# Designing an antibody against a cotton pentatricopeptide repeat protein

A surface that mixes greasy and charged side chains poses a double problem: a binder must cover the hydrocarbon without burying a charge that has no partner. Here that surface belongs to a largely helical pentatricopeptide repeat-containing protein from Gossypium (cotton), possibly a single domain of it, and the binder is an antibody Fv. All structures and binding outcomes here are computed, not measured.

Target: MACAKLGILKLERIFHELSVNGLKPDVYTYVIMINGFCKEGLPDEAYQLFRSMGDNDCLPDRRCYNVIIQGYL

Starting antibody: VH: EVQLVESGGGLVKPGGSLRLSCAASGFTFSDYSMHWVRQAPGKGLEWVSSIGRFPGLKYYADSVKGRFTISRDNSGNSLFLQMNSLRVEDTAVYYCARGPGYYDDDDDEWYLDNWGQGTLVTVSS VL: QSVLTQTPSASGTPGQRVTISCSGSRSNSDLDGIYWFQQFPGAAPQLLIYRYNKRASGVPARFSGSKSDTSASLAISGLRSEDEAHYYCAAHNDRNNSAVFGGGTKVTVL

Structure prediction before any mutation:
């Protein structure tokens, strides 16, 4: 199995797969993806994803804020 | 038939603003990432910006970061580029281009497979 | 972001083979994601080759793409007068959906 790097196209496919199965990303999904982007050196993308949570009926929790703060430090 | 039609170009002074639009038809607009590419007179192609499929993350070339904002209205099948603090160097034909879609989990992916005919932006005093 | 360097110009007579090249730095040499575009004067670009060697729909077989360790190439065999155009290579970054274009190659048919 090839080890795929986290990126925006992979995120979009994960979210699309959820939608096809009648699901929406939850806070847990966002925390994992935000943290993954920060670890991959994509903090602006992580921040954009964090900002988009409200538009998708998903309220950030303490974990989301902590991950974003750590990603910018 | 896939169609992309740009509009909103024109003549503007340095420091001014313009908003470009791209009307899309013939495909499920929300399934595709969308791109702006520009070409200065007599010069090559320069990628400017992209906006993804859901959740719609945005990317910008360093030359326009902070000045240009890409957006999309999926219900209105429209792509936009808000251009602020325009410089003479922004003078170009601006193309709207269709990027990757969700289609077929297959390996073939047609990057920028459909282009509009462009809209001219001239930044001059 | 990577810089793609292209052969600036190429020429040939009808029937000849013309090859143009596109290269990046060694650290950015993922040439599997190289695309080629054809642009006629006054027109929008059109996709010609994707994934370095696959022809877009309707593209004649005389257009072919290939790669080596550090560069991608576009070859036009059986050159025709209607092949006179600018040709651009491009790379797409799947991680952040960004792209870069080469500087372009003007192909002249003599």
């Amino acid at each position: 199995m090839a080890c795929a790097k986290l990126g925006i196209l992979k995120l979009e496919r994960i979210f699309h797969e959820l939608s096809v199965n009648g699901l929406k990303p939850d806070v847990y999904t966002y925390v994992i993806m935000i943290n993954g982007f920060c670890k991959e050196g994509l903090p602006d993308e992580a921040y954009q994803l964090f900002r988009s949570m409200g538009d998708n009926d998903c309220l950030p929790d303490r974990r989301c804020y902590n991950v974003i703060i750590q990603g910018y430090l | 038939e896939v169609q992309l039609v740009e509009s909103g170009g024109g003549l503007v002074k340095p420091g001014g603003s313009l908003r470009l639009s791209c009307a899309a038809s013939g495909f499920t607009f929300s399934d595709y990432s969308m791109h702006w590419v520009r070409q200065a007179p007599g010069k090559g192609l320069e990628w400017v910006s992209s906006i993804g499929r859901f959740p719609g993350l945005k990317y910008y070339a360093d030359s326009v970061k902070g000045r240009f904002t890409i957006s999309r209205d999926n219900s209105g099948n429209s792509l936009f580029l808000q251009m602020n603090s325009l410089r003479v160097e922004d003078t170009a034909v601006y193309y709207c281009a269709r990027g990757p879609g969700y289609y077929d989990d297959d390996d073939d992916e047609w990057y920028l497979d459909n282009w509009g005919q462009g809209t001219l932006v001239t930044v001059s005093s | 972001q990577s810089v793609l360097t292209q052969t600036p110009s190429a020429s040939g007579t009808p029937g000849q083979r013309v090859t143009i090249s596109c290269s990046g730095s060694r650290s950015n040499s993922d040439l599997d994601g190289i695309y080629w575009f054809q642009q006629f004067p006054g027109a929008a670009p059109q996709l010609l080759i994707y994934r370095y060697n696959k022809r877009a729909s309707g593209v004649p077989a005389r257009f072919s793409g290939s790669k080596s360790d550090t560069s991608a190439s576009l070859a036009i065999s059986g050159l025709r007068s209607e092949d006179e155009a600018h040709y651009y290579c491009a790379a797409h970054n799947d991680r952040n959906n960004s792209a870069v274009f080469g500087g372009g190659t003007k192909v002249t048919v003599l």

Numbering runs sequentially along each chain. Antibody residues are marked heavy or light, and each variant is compared with the parent sequence, meaning the best design up to that point.

## Heavy CDR2 and the surrounding loops

Heavy Leu57 packs against target Ile8 and Gln48, while light Asn96 only grazes target Ile8 and Glu45. What follows from heavy L57T / light N96F?

Result: The variant ranks worse, and the model cannot place it reliably on the target. Threonine may be too short and polar to replace leucine, or phenylalanine too bulky for its spot; the paired swaps cannot be separated.

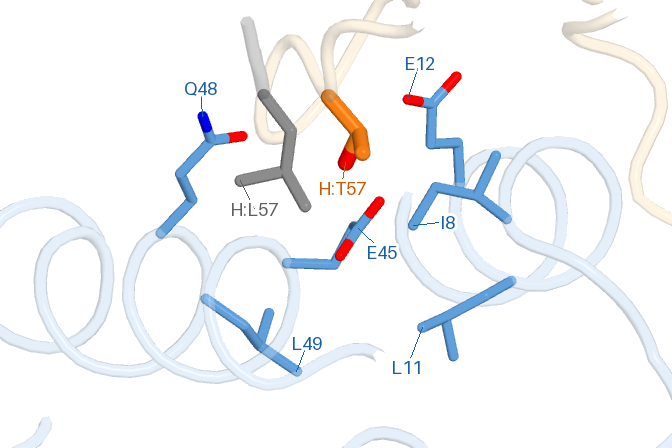
Heavy L57T near target Ile8, Leu11 and Gln48, with the old side chain in gray, the new one in orange and target residues in blue. Throughout, dashed lines are the polar contacts of just the one model drawn; some don't hold up in repeat predictions, and the text doesn't count them.

Heavy Arg53 lies against target Glu12, forming a salt bridge and a backbone hydrogen bond with it, but also sits near the like charge of target Arg13. How does heavy R53G fare?

Result: It is predicted to bind worse, with no dependable binding geometry. Removing the side chain relieves any repulsion from Arg13, but the pairing with Glu12 probably matters more.

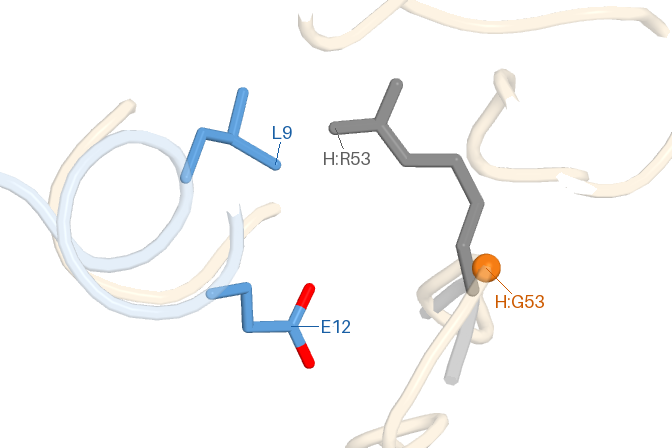
Heavy R53G beside target Leu9 and Glu12.

What about heavy R53L, which puts a hydrocarbon side chain where arginine meets target Glu12?

Result: The modelled interaction gets weaker, and the arrangement is again uncertain. Leucine offers packing surface but no partner for a carboxylate, which suggests that bulk alone is insufficient.

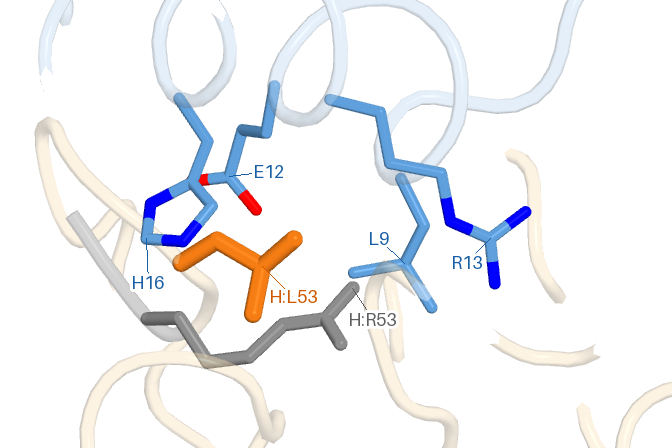
Heavy R53L with target Glu12, Arg13 and His16.

Heavy Lys58 makes a backbone hydrogen bond with target Gln48, and heavy Tyr102, in CDR3, rests on target His16. What does heavy K58N/Y102R do?

Result: This variant comes out far behind in the prediction, without a trustworthy model of the complex. Arginine replaces an aromatic ring and brings positive charge toward the helix bearing target Arg13 and His16. That is a plausible cost, though the swap at heavy 58 may contribute.

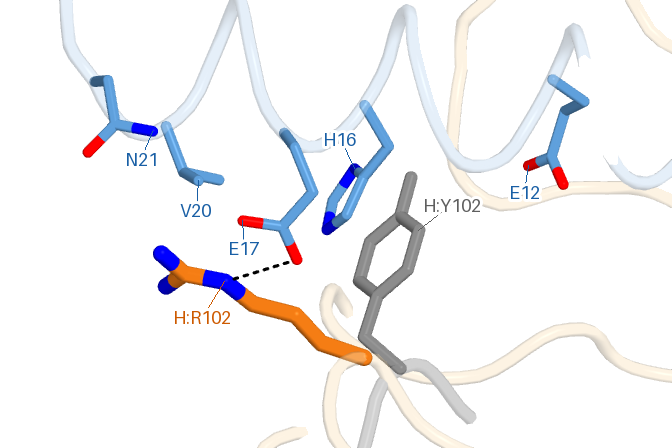
Heavy Y102R near target Glu12, His16 and Glu17.

Serine can donate a hydrogen bond. How does heavy R53S compare with the arginine that pairs with target Glu12?

Result: It is a poorer predicted binder, and its placement is unresolved. Glycine, leucine and serine all lack arginine's reach and positive charge, the likeliest common explanation.

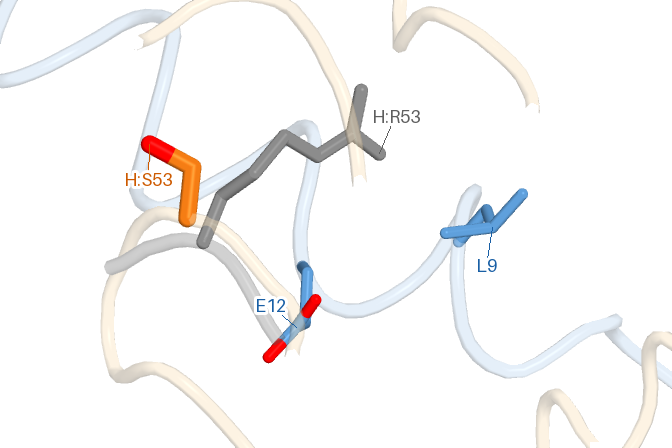
Heavy R53S beside target Leu9 and Glu12.

What happens when heavy L57H alone puts an imidazole ring in place of the leucine touching target Ile8 and Gln48?

Result: The variant ranks worse and yields no reliable docked structure. This swap does isolate the position. Histidine, like threonine, is more polar than leucine and differently shaped, so the pocket appears to prefer an aliphatic group.

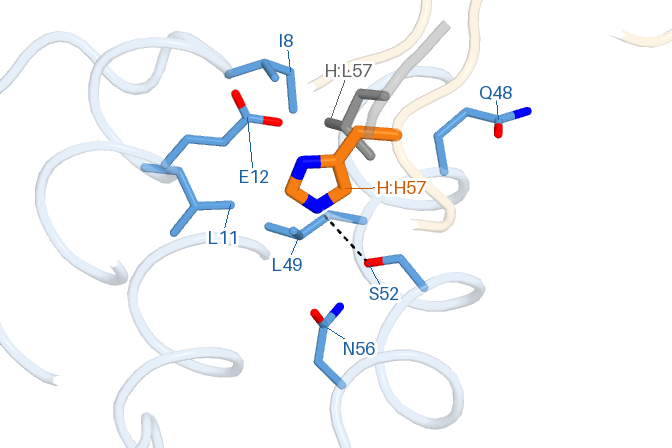
Heavy L57H among target Ile8, Leu11, Gln48 and Leu49.

Next to heavy Arg53 and its salt bridge, heavy Phe54 packs against target Phe15 and Asn56. What is the effect of heavy R53Y/F54I?

Result: Predicted binding is worse, and the model settles on no clear orientation. Losing the charge at heavy 53 could account for this by itself, so the value of the ring at heavy 54 stays open.

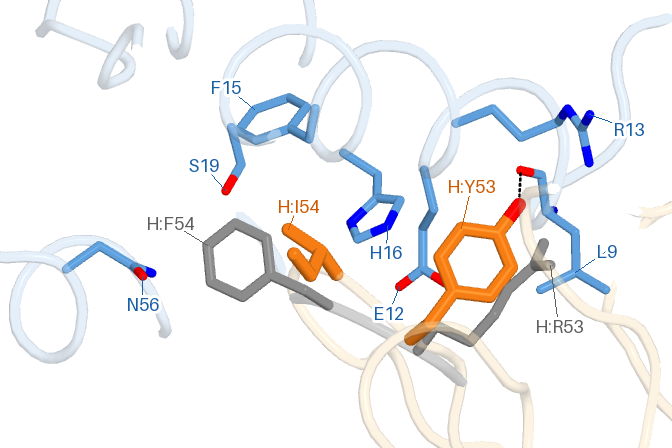
Heavy R53Y/F54I facing target Glu12, Phe15 and Asn56.

Heavy Pro55 sits on target Leu11 and Phe15, and heavy Tyr102 on target His16. Where does heavy P55I/Y102R rank?

Result: It ranks far worse, with the complex too uncertain to interpret. Both variants containing heavy Y102R drop sharply, casting suspicion on that swap. However, replacing proline also frees the backbone and could reshape CDR2.

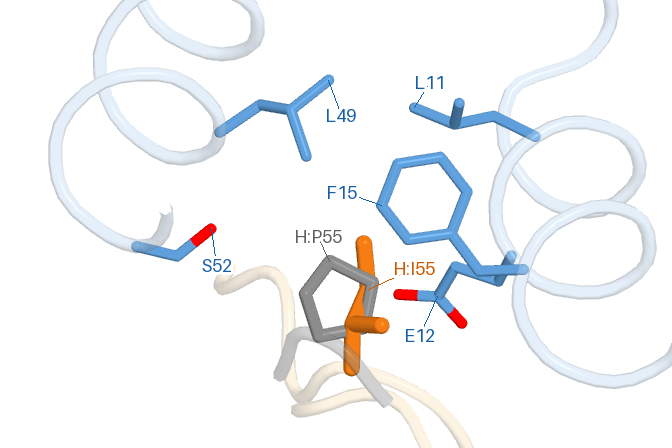
Heavy P55I near target Leu11, Phe15 and Leu49.

## The two CDR3 loops

Heavy Trp110 has no steady contact with the target. What does the smaller ring of heavy W110Y change?

Result: The variant comes out ahead in the prediction and becomes the parent sequence. Tyr110 makes no steady contact either, but light His92 now packs on target Leu9. The benefit is probably indirect, arising from how the loops settle together.

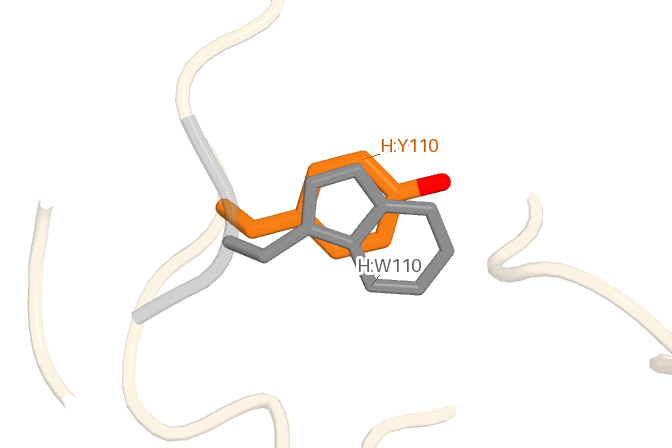
Heavy W110Y, with no target residue close enough to be drawn.

Light His92 now touches target Leu9, whereas light Ala99 has no lasting target contact. How does light H92T/A99V fare?

Result: It is a better predicted binder, and both swaps carry forward. Neither new side chain steadily touches the target. Instead, heavy Tyr111 packs on target Leu9, heavy Glu109 forms a salt bridge with target Arg13, and heavy Tyr102 hydrogen-bonds to the backbone of target Glu12. The pair may let heavy CDR3 seat more closely, though neither swap can be credited alone.

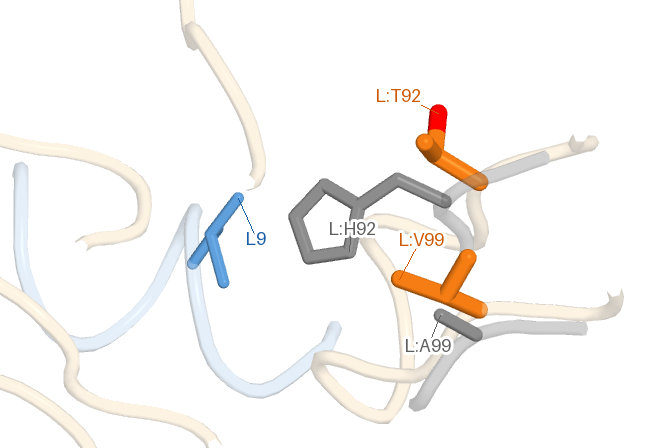
Light H92T/A99V with target Leu9.

## Heavy CDR1 and light CDR3

Heavy Asp31, in CDR1, makes no steady target contact. What comes of reversing its charge with heavy D31K?

Result: The modelled interaction gets much weaker, and no convincing complex emerges. Direct contacts do not explain this; the aspartate may support loop shape or local charge balance.

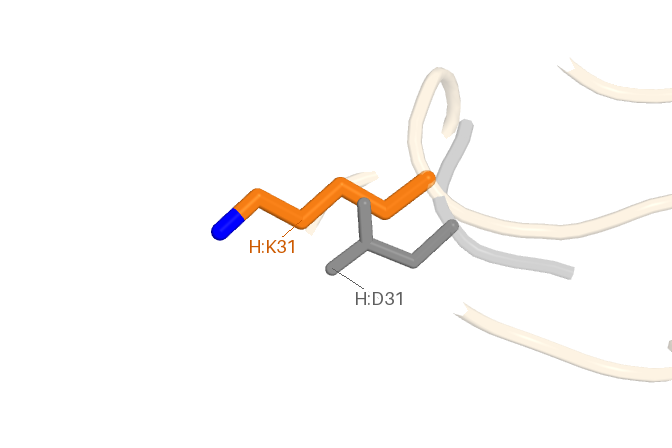
Heavy D31K, with no target residue near enough to appear.

Light Asn96 brushes target Ile8, and light Asn97 packs on target Ile8 and Leu9. What does light N96T/N97S do?

Result: It is predicted to bind worse. Light Thr96 skims target Ile8, Leu42 and Glu45, while light Ser97 leaves Leu9 and only grazes Ile8. Light Arg95 gains contact with target Gly7, but heavy Gly101 loses a backbone hydrogen bond to target Arg13. Serine is probably too small to cover the two hydrophobic residues.

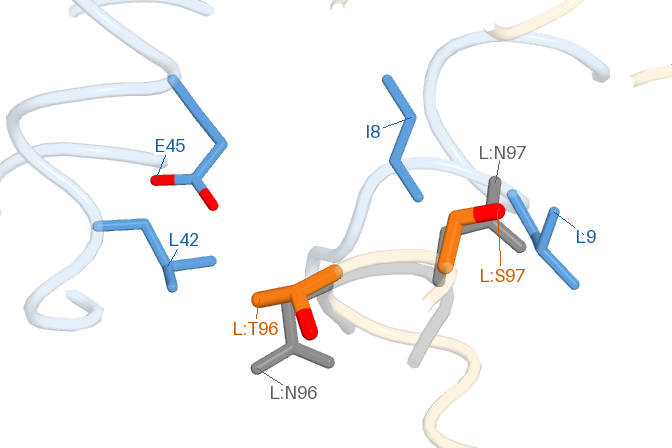
Light N96T/N97S near target Ile8, Leu9, Leu42 and Glu45.

Starting from the same asparagines beside target Ile8 and Leu9, how does light N96T/N97T compare?

Result: This variant ranks better and is the new parent sequence. Light Thr97 keeps the packing on Ile8 and Leu9, and light Thr96 lightly touches target Ile8 and Leu42. Heavy Pro55 gains contact with target Leu49, and heavy Leu57 with target Leu11. The heavy Gly101 hydrogen bond disappears here too, so its loss hardly explains the serine result. The two variants differ by just a methyl group at light 97, which likely supplies the needed nonpolar surface.

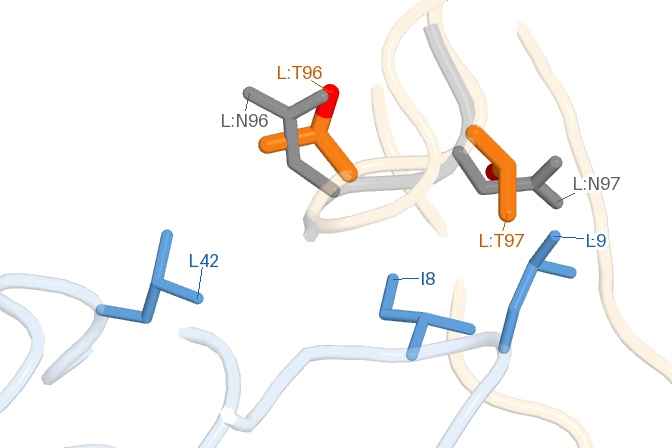
Light N96T/N97T near target Ile8, Leu9 and Leu42.

## Heavy CDR2 together with Tyr102

Heavy Gly56 barely reaches target Gln48. Heavy Tyr102 now packs on target Arg13 and His16 and hydrogen-bonds to the target Glu12 backbone. What follows from heavy G56F/Y102F?

Result: The variant falls far behind in the prediction and has no well-defined binding mode. Phenylalanine at heavy 102 lacks the hydroxyl for that bond, while a ring replacing glycine could crowd or strain CDR2. Either might be responsible.

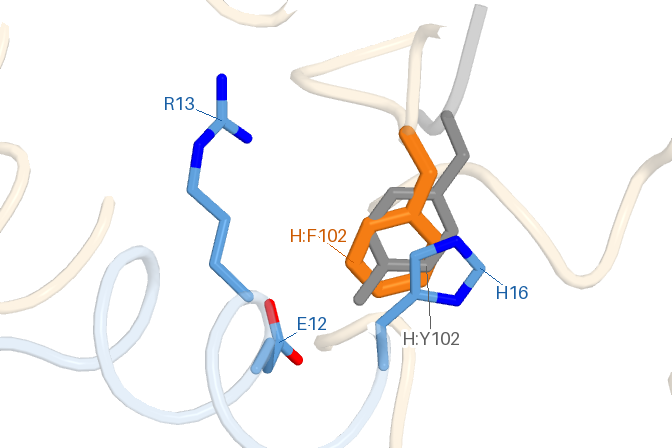
Heavy Y102F beside target Glu12, Arg13 and His16.

Heavy Tyr59 packs on target Glu45, and heavy Tyr102 lies along target Glu12, Arg13 and His16. How does heavy Y59H/Y102E fare?

Result: It is a poorer predicted binder. Heavy His59 scarcely touches Glu45, and heavy Glu102 holds no steady contact despite the nearby Arg13. Heavy Tyr103 moves onto Glu12, Arg13 and His16, and heavy Arg53 is no longer close to Arg13. That another tyrosine steps in suggests this patch suits the residue, though both swaps give up packing.

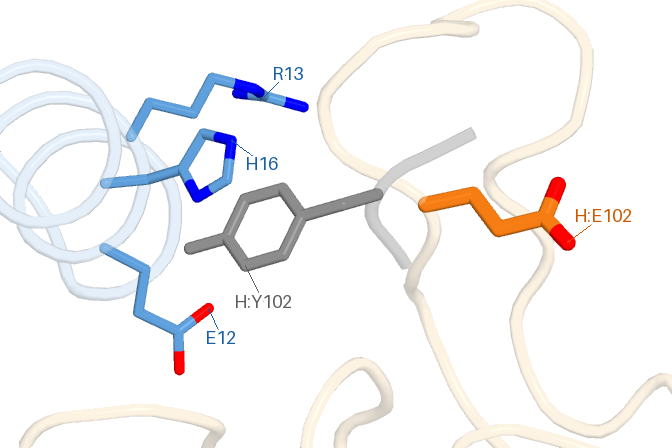
Heavy Y102E beside target Glu12, Arg13 and His16.

## What this target wants

The best design carries heavy W110Y and light H92T/N96T/N97T/A99V. It ranks far better than the starting antibody, and its interface is modelled with confidence.

Final antibody: VH: EVQLVESGGGLVKPGGSLRLSCAASGFTFSDYSMHWVRQAPGKGLEWVSSIGRFPGLKYYADSVKGRFTISRDNSGNSLFLQMNSLRVEDTAVYYCARGPGYYDDDDDEYYLDNWGQGTLVTVSS VL: QSVLTQTPSASGTPGQRVTISCSGSRSNSDLDGIYWFQQFPGAAPQLLIYRYNKRASGVPARFSGSKSDTSASLAISGLRSEDEAHYYCAATNDRTTSVVFGGGTKVTVL

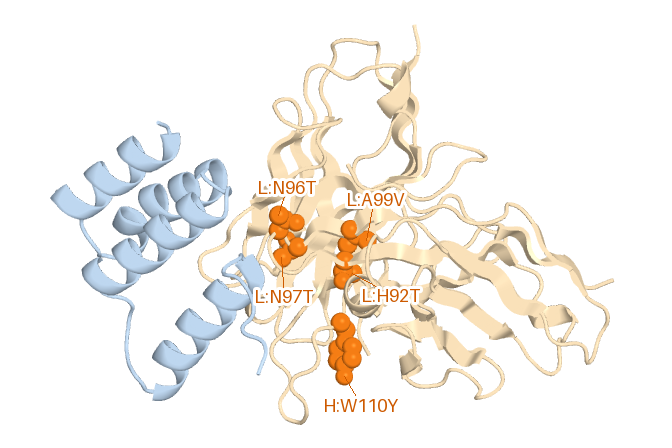
The whole final complex, with the target in pale blue, the antibody in pale orange and side chains that differ from the start as orange spheres.

The predictions favor nonpolar cover for the target's hydrophobic residues. Heavy Leu57 fits among target Ile8, Leu11, Phe37, Gln48 and Leu49, with heavy Phe54 and Pro55 on target Phe15. Heavy Pro100, Glu109 and Tyr111 gather around target Leu9. At light 97, threonine is preferred to serine for covering Ile8 and Leu9, whose backbones hydrogen-bond to those of light Arg95 and Asp94, respectively.

They also favor paired charges: heavy Arg53 with target Glu12, heavy Glu109 with target Arg13, and light Arg95 with target Glu40. Of these, only heavy Arg53 is tested by swaps. Tyrosine appears best at heavy 102, against target Arg13 and His16, although every replacement comes with a second swap.

The changes to avoid, by these predictions, are uncharged residues at heavy 53, polar ones at heavy 57 and lysine at heavy 31. Modest swaps in the supporting CDR3 positions, heavy 110 and light 92 with 99, are favored even though the new side chains make no steady contact with the target.